The target is the coenzyme Q (ubiquinone) biosynthesis protein Coq4 from Flavobacteriales.

Target sequence: MKKLRIRFLLFVYEKTQKLYRKFFKKKKRQWQFSQQQLLEFQSDSLGRKLGEFYQRNGFTMIPKMENHDVHHLITGCGTQFEEEIAMQYLLLGNGKTNAHLLAAIILGTLILPEYITMYVNAFKKGKDMRPFYHWDFESLLWQNFEHLKDFIQQKHTITHF

Starting nanobody sequence: EVQLVESGGGLVQPGGSLRLSCAASRFTIGIFLMYWVRQAPGKGLEWVSEILGATGSIKYPDSVKGRFTISRDNAKNTLYLQMNSLRPEDTAVYYCAALIVGPGGSPKDEVKVYRGQGTLVTVSS

This is the structural model for those sequences.
């Protein structure tokens, strides 16, 4: 039953991915770093952690999806389909509101409703974090990962100008 | 505009000490992620100490742990790096840097990294 629903999600993803990249990703700049170059970053940096994430999971870097992959590291959301749905809920709680996000949430919840507690918890987690959904993490790759993660999780730290 | 001005670099013999200072203006150092990075000739940037302003959490890479100490004086809005037991491989331009998040809610919460002009530290006989 779950396998059939996941096959359906993959079918919808494949049919919509060309359109999504055409209309929603065409403005995004491709990063200058390869997966091998990420592995050359200083230990405990965001860049090193991201390179290790790709290596550990057998993923190939997909151009213009690098910030999404960083979101997995920052939030701790895994890469299973229900966890991808949960991450969309987290991003909604964090303040992201676009048509692709809302469609992913609605469709994902209808197809995998049994994880609703996970989704609600993810939404609440996103509300408690600094708004990071729009950050470009390429300039932050050399940062200590744990400090960057802790900084994002500290919603109550207010900047003053 | 945010400004960071480093000072205290110079020439020192191996085993010597230097204290770097970073005067910050137009933002409060006590609430941001503040850090020192260095760039040796022909090399990329390497972070050498960080302090998370709100919690005071401090991190060092193994290459400098036990020799370098980051500190701050919030009243003077100044960040410090005490470097002891200096080695020739510590020769680099040292930069003070800050990760700063703009005021207000989403989507206007921009993140920027500010970096000073740097101060040269040369460790040589």
């Amino acid at each position: 039953m779950k396998k059939l629903r996941i096959r359906f999600l993959l079918f919808v993803y494949e049919k919509t991915q060309k359109l999504y990249r055409k209309f929603f990703k065409k403005k995004k700049r491709q990063w200058q770093f390869s997966q091998q170059q990420l592995l050359e970053f200083q230990s405990d940096s965001l860049g090193r952690k991201l390179g290790e994430f790709y290596q550990r999971n057998g993923f190939t870097m997909i151009p213009k999806m690098e910030n999404h992959d960083v979101h997995h590291l920052i939030t701790g959301c895994g890469t299973q389909f229900e966890e991808e749905i949960a991450m969309q809920y987290l991003l909604l709680g964090n303040g992201k509101t676009n048509a692709h996000l809302l469609a992913a949430i609605i469709l994902g919840t209808l197809i995998l409703p049994e994880y609703i507690t996970m989704y609600v918890n993810a939404f609440k987690k996103g509300k408690d974090m600094r708004p990071f959904y729009h950050w470009d993490f390429e300039s932050l790759l050399w940062q200590n990962f744990e400090h960057l993660k802790d900084f994002i999780q500290q919603k109550h730290t207010i900047t003053h100008f | 505009e945010v400004q960071l001005v480093e000072s205290g670099g110079g020439l020192v013999q191996p085993g010597g000490s230097l204290r770097l200072s970073c005067a910050a203006s137009r933002f409060t150092i006590g609430i941001f992620l503040m850090y020192w990075v260095r760039q040796a000739p022909g090399k990329g940037l390497e972070w050498v100490s960080e302090i998370l302003g709100a919690t005071g959490s401090i991190k060092y890479p193994d290459s400098v742990k036990g020799r370098f100490t980051i500190s701050r004086d919030n009243a003077k809005n100044t960040l410090y790096l005490q470097m002891n037991s200096l080695r020739p491989e510590d020769t680099a331009v040292y930069y003070c840097a800050a990760l700063i998040v703009g005021p207000g809610g989403s989507p206007k919460d921009e993140v920027k990294v500010y970096r000073g002009q740097g101060t040269l530290v040369t460790v040589s006989s």

Every structure and binding outcome here is computed, not measured in an experiment.

## Mutant 1: V101L+S106K

The starting nanobody is our first template, the best design so far against which a mutant is judged. In its CDR3, V101 rests against target W135 and F151, while S106 grazes target P131.

Computed binding goes down sharply, and the mutant cannot be placed reliably. Leucine may fit poorly between the aromatic rings, or lysine may disturb the loop; the paired swaps leave this open.

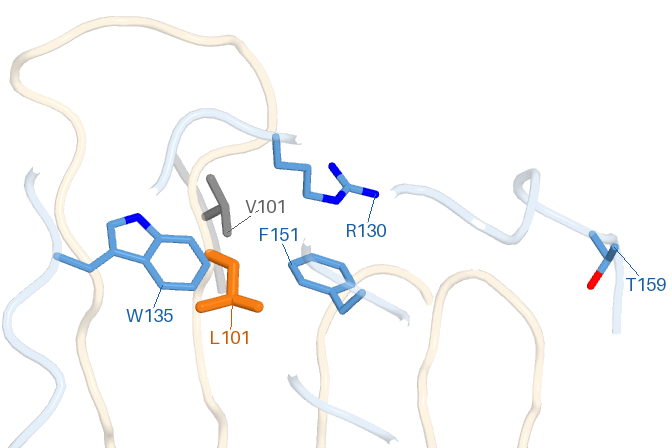
V101L near target R130, W135, F151 and T159, with the old side chain in gray, the new one in orange and target residues in blue. In every panel, a dashed line is a polar contact in that particular model; the description keeps to bonds found in a majority of the models.

## Mutant 2: I58D+P107H

I58 in CDR2 only brushes target H147, and the backbone of P107 in CDR3 hydrogen-bonds to target H134.

This pair comes out far behind in the prediction, with no dependable pose. Charge at a hydrophobic position or the loss of proline's rigidity could unsettle a loop, but the contacts do not establish a cause.

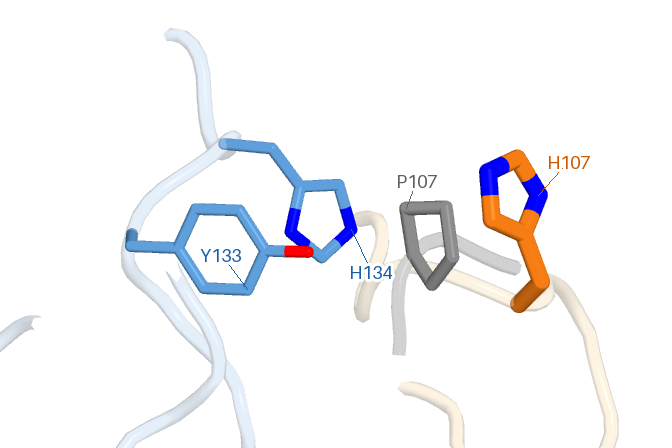
P107H, laid onto the template's pose, with target Y133 and H134.

## Mutant 3: I31D

I31 in CDR1 lies against target T159.

The mutant outperforms the template in silico. D31 now contacts target H160 and hydrogen-bonds to it, suggesting that a carboxylate suits this polar stretch better than a hydrocarbon does. The gain comes although binder W47 loses a hydrogen bond to target Q42 and binder I100 leaves target F161. I31D joins the template.

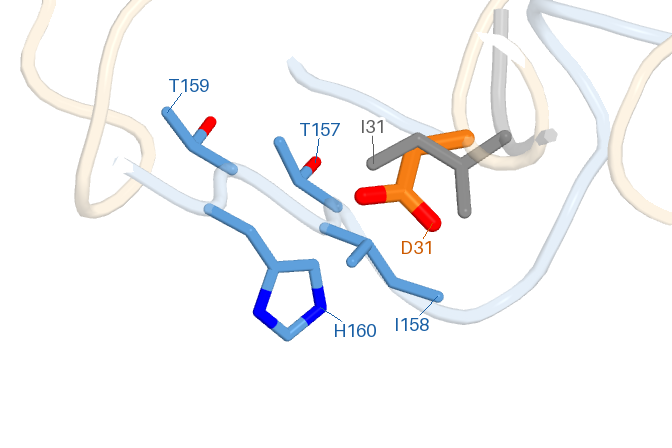
I31D beside target T157, I158, T159 and H160.

## Mutant 4: L33V

L33 in CDR1 leans on target H147.

The swap is predicted to be severely damaging, and no trustworthy pose emerges. Valine is still hydrophobic, but it is shorter and branches closer to the backbone, so it probably cannot fill the space beside the histidine ring.

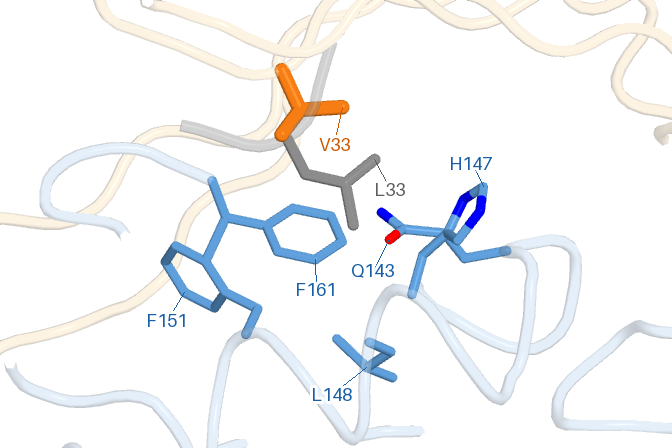
L33V among target Q143, H147, L148, F151 and F161.

## Mutant 5: T28D+S57G

T28 in CDR1 scarcely reaches target H160. S57 in CDR2 hydrogen-bonds to target H147 through both backbone and side chain.

The mutant underperforms badly in silico, and its placement is uncertain. Glycine removes the bonding hydroxyl and loosens the backbone, a plausible cause, though the new charge at position 28 may contribute.

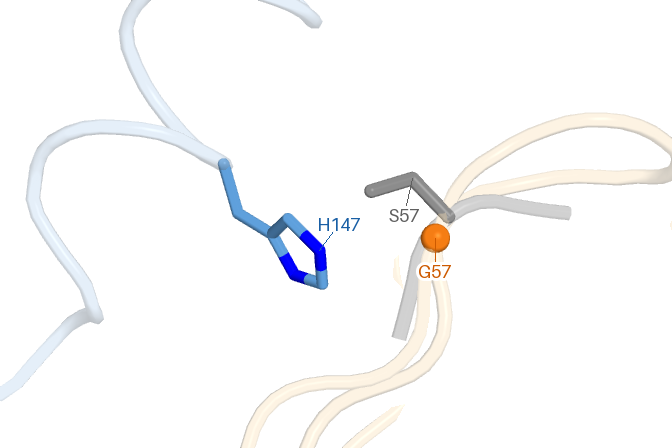
S57G next to target H147.

## Mutant 6: E50L+V111K

E50 in CDR2 sits against target N144 and hydrogen-bonds to its backbone and to target H147. V111 in CDR3 contacts target W135.

Computed binding falls steeply, leaving no reliable pose to inspect. Leucine's side chain cannot form hydrogen bonds, and lysine brings charge to a hydrophobic contact. Either mismatch could be responsible.

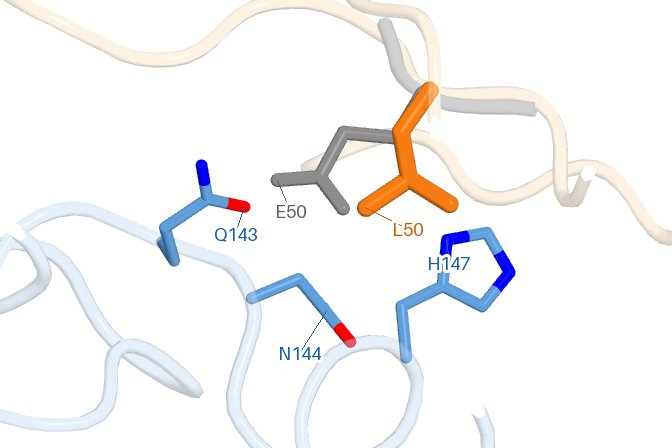
E50L, superimposed on the template's pose, with target Q143, N144 and H147.

## Mutant 7: P103V+P107S

Both prolines belong to CDR3. In the current template, P103 has no consistent partner and P107 rests on target Y133.

The swaps are predicted to be tolerated, with about the same result as the template, which is kept. Neither new residue holds a steady contact. Binder E50 lets go of target N144, while binder E50 and S57 settle against target H147 and binder D109 against target P131. These changes may offset one another, and neither proline appears essential.

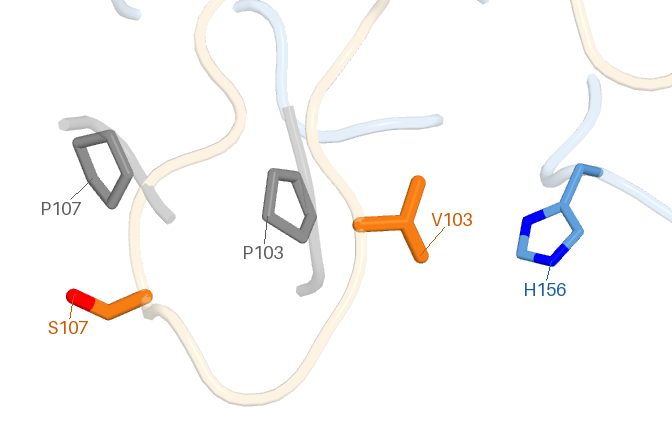
P103V+P107S with target H156, the template laid onto the mutant's pose.

## Mutant 8: Y35W

Y35 in CDR1 fits against target W142 and Q143 and hydrogen-bonds to Q143.

In the prediction, tryptophan comes out far behind and yields no credible pose. Its fused rings are probably too bulky for this site, and it lacks tyrosine's hydroxyl.

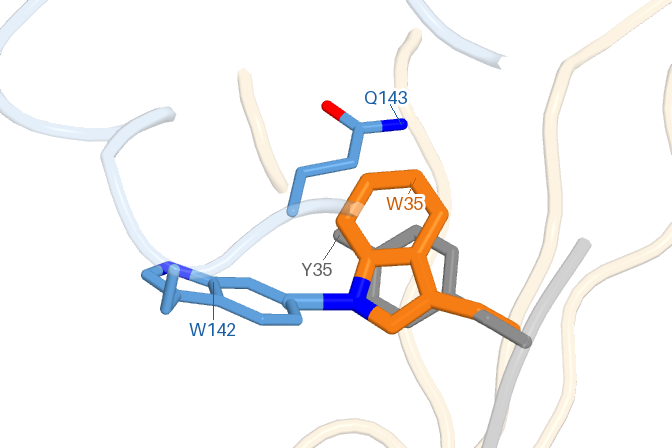
Y35W facing target W142 and Q143.

## Mutant 9: T28Q+S57Q

Binder T28 makes glancing contact with target H160, while binder S57 hydrogen-bonds to target H147.

Computed binding goes down, and the pose is again uncertain. Glutamine is polar but may be too long to reproduce serine's geometry. Together with S57G, this suggests a preference for serine, although both mutants also change position 28.

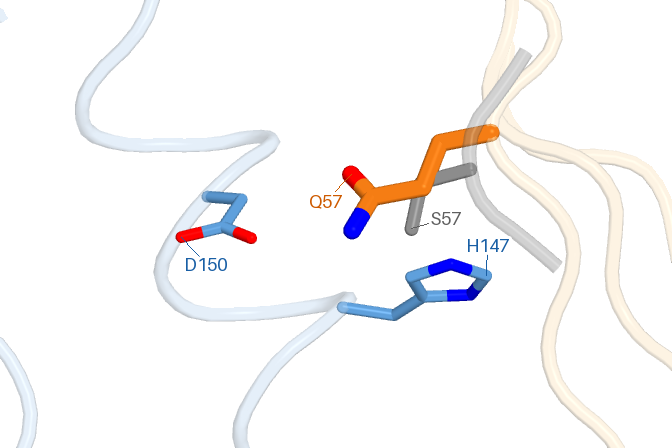
S57Q near target H147 and D150.

## Mutant 10: F32W+V111G

F32 in CDR1 touches target F151, and V111 in CDR3 touches target W135.

The mutant finishes about level in silico, so the template stays. The pose shifts: W32 has no steady partner, and G111 only skims target W135, D136, S139 and L140. Binder L33 leaves target H147, and binder E50 leaves target N144. Fresh packing may compensate, with binder L45 meeting target W142 and binder W47 and E50 meeting target H147.

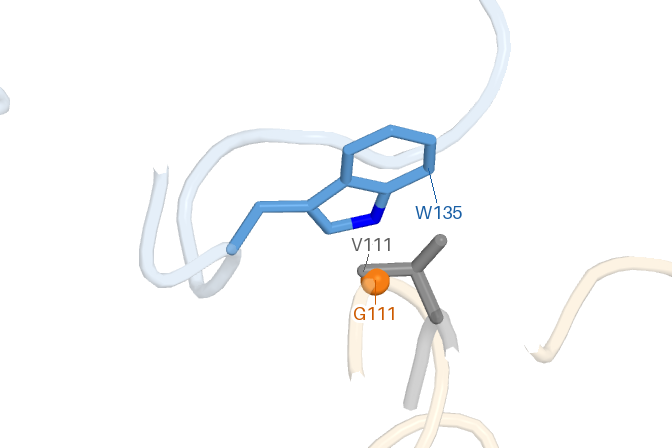
V111G beside target W135.

## Mutant 11: L33F+V111Y

In the template, L33 lies against target H147 and V111 against target W135.

This mutant underperforms in silico. In a shifted pose, F33 reaches target Q143, H147 and F151. Y111 keeps target W135 and hydrogen-bonds to target S139 and the backbone of target D136. These added contacts do not explain the loss; perhaps the larger rings push the nanobody into a poorer overall fit.

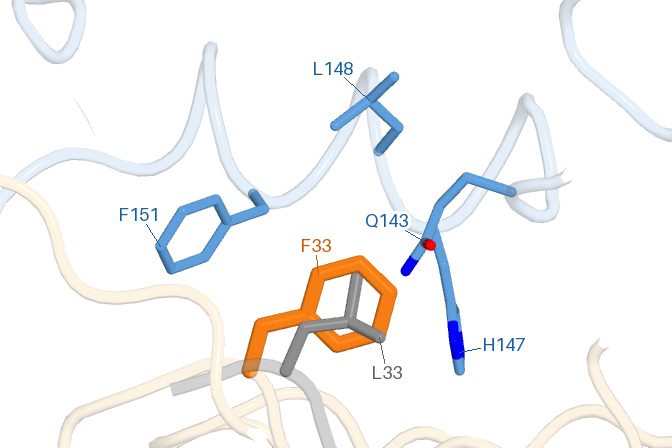
L33F with target Q143, H147, L148 and F151.

## Mutant 12: F32W+Y35H

Both swaps fall in CDR1. F32 contacts target F151, while Y35 contacts target W142 and Q143 and hydrogen-bonds to the latter.

The pair is predicted to be advantageous, and both swaps join I31D in the template. W32 and H35 keep the same partners, including the hydrogen bond, so the contacts alone do not account for the gain. Tryptophan may cover F151 better, or the compact histidine may fit more easily at position 35. Neither swap is tested alone.

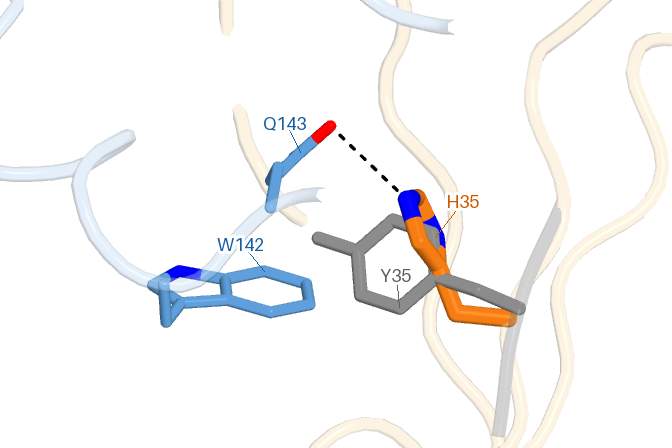
Y35H alongside target W142 and Q143.

## Mutant 13: K108L+D109L

K108 and D109 in CDR3 both hydrogen-bond to target H134 through their backbones.

The mutant comes out behind in the prediction. L109 retains its backbone bond, whereas L108 trades its bond for packing against H134. That exchange may be unfavorable, or this loop may be better served by charged side chains that interact well with water.

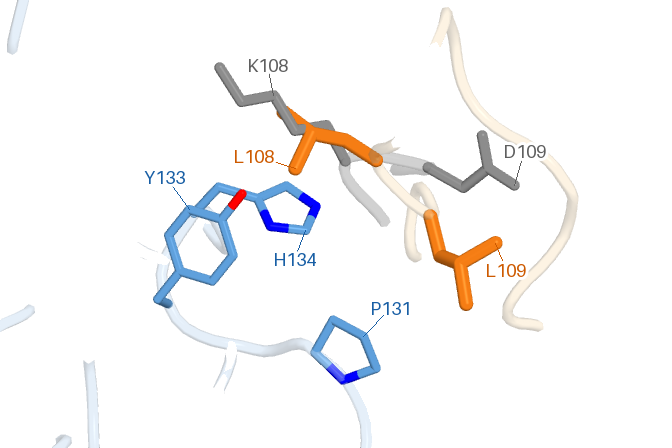
K108L+D109L near target P131, Y133 and H134.

## Mutant 14: E50I+I58T

In CDR2, E50 contacts target N144 and hydrogen-bonds to its backbone and to target H147. I58 lightly touches that same histidine.

Computed binding drops by a wide margin. I50 presses against N144 and H147 without hydrogen bonds, and T58 remains marginal. Binder L33 gains target F151, but binder L52 loses its packing with H147, binder S57 its backbone bond to H147, and binder K59 its contact with N144. A branched hydrocarbon at position 50 plausibly disrupts this polar cluster, though I58T may share the blame.

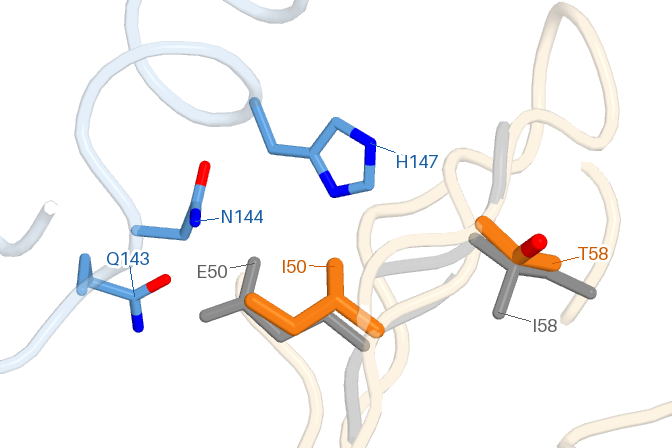
E50I+I58T with target Q143, N144 and H147.

## Mutant 15: E50S

Here binder E50, which bridges the backbone of target N144 and target H147, changes alone.

Computed binding goes up, and E50S enters the template. S50 gives up N144 but keeps a hydrogen bond to H147, and binder L33 gains contact with target F151. That L33 contact also appears in the E50I mutant, so it is not sufficient by itself. More likely, serine satisfies H147 with little bulk and no charge to bury, which leucine and isoleucine cannot do.

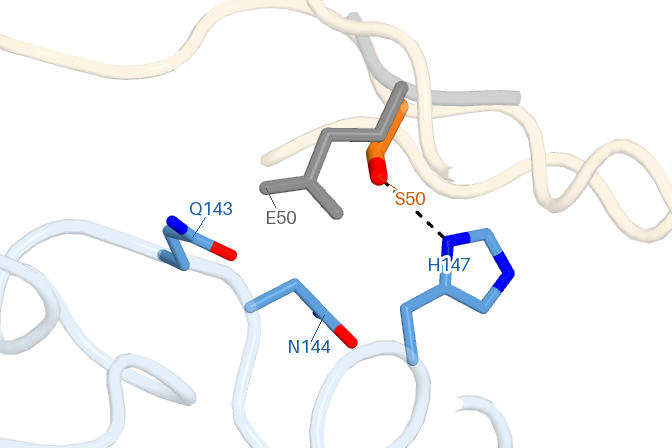
E50S beside target Q143, N144 and H147.

## What the predictions favor

The best design of the series is I31D+F32W+Y35H+E50S. It comes out far ahead of the starting nanobody in the prediction, with a confidently modelled interface.

Final sequence: EVQLVESGGGLVQPGGSLRLSCAASRFTIGDWLMHWVRQAPGKGLEWVSSILGATGSIKYPDSVKGRFTISRDNAKNTLYLQMNSLRPEDTAVYYCAALIVGPGGSPKDEVKVYRGQGTLVTVSS

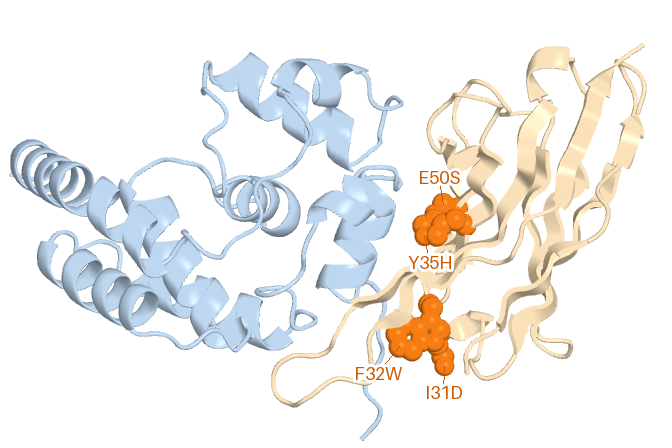
The final complex, with the target in pale blue, the binder in pale orange and the side chains of I31D+F32W+Y35H+E50S as orange spheres.

The modelled interface centers on target H147 and F151. Around H147, the predictions favor small hydrogen-bonding side chains at binder positions 50 and 57, flanked by binder L33, L52 and K59. F151 takes hydrophobic cover from binder W32, L33, L52, L99 and V101, and target W135 takes it from binder V101 and V111.

At target W142 and Q143, the favored residue at binder position 35 is a polar ring no larger than tyrosine. The framework contributes too: binder V37 and W47 meet W142, and W47 also hydrogen-bonds to target Q42, though neither position is varied. Aspartate is favored over isoleucine at binder position 31, even though its contact with target H160 does not persist in the final model.

The predictions argue most directly against shortening binder L33 to valine or enlarging position 35 to tryptophan. With less certainty, because the swaps come in pairs, they also disfavor aliphatic residues at 50, replacing S57, phenylalanine at 33, and leucines at 101, 108 and 109. Overall, they favor side chains matched to their site in size and polarity over those that simply add contacts.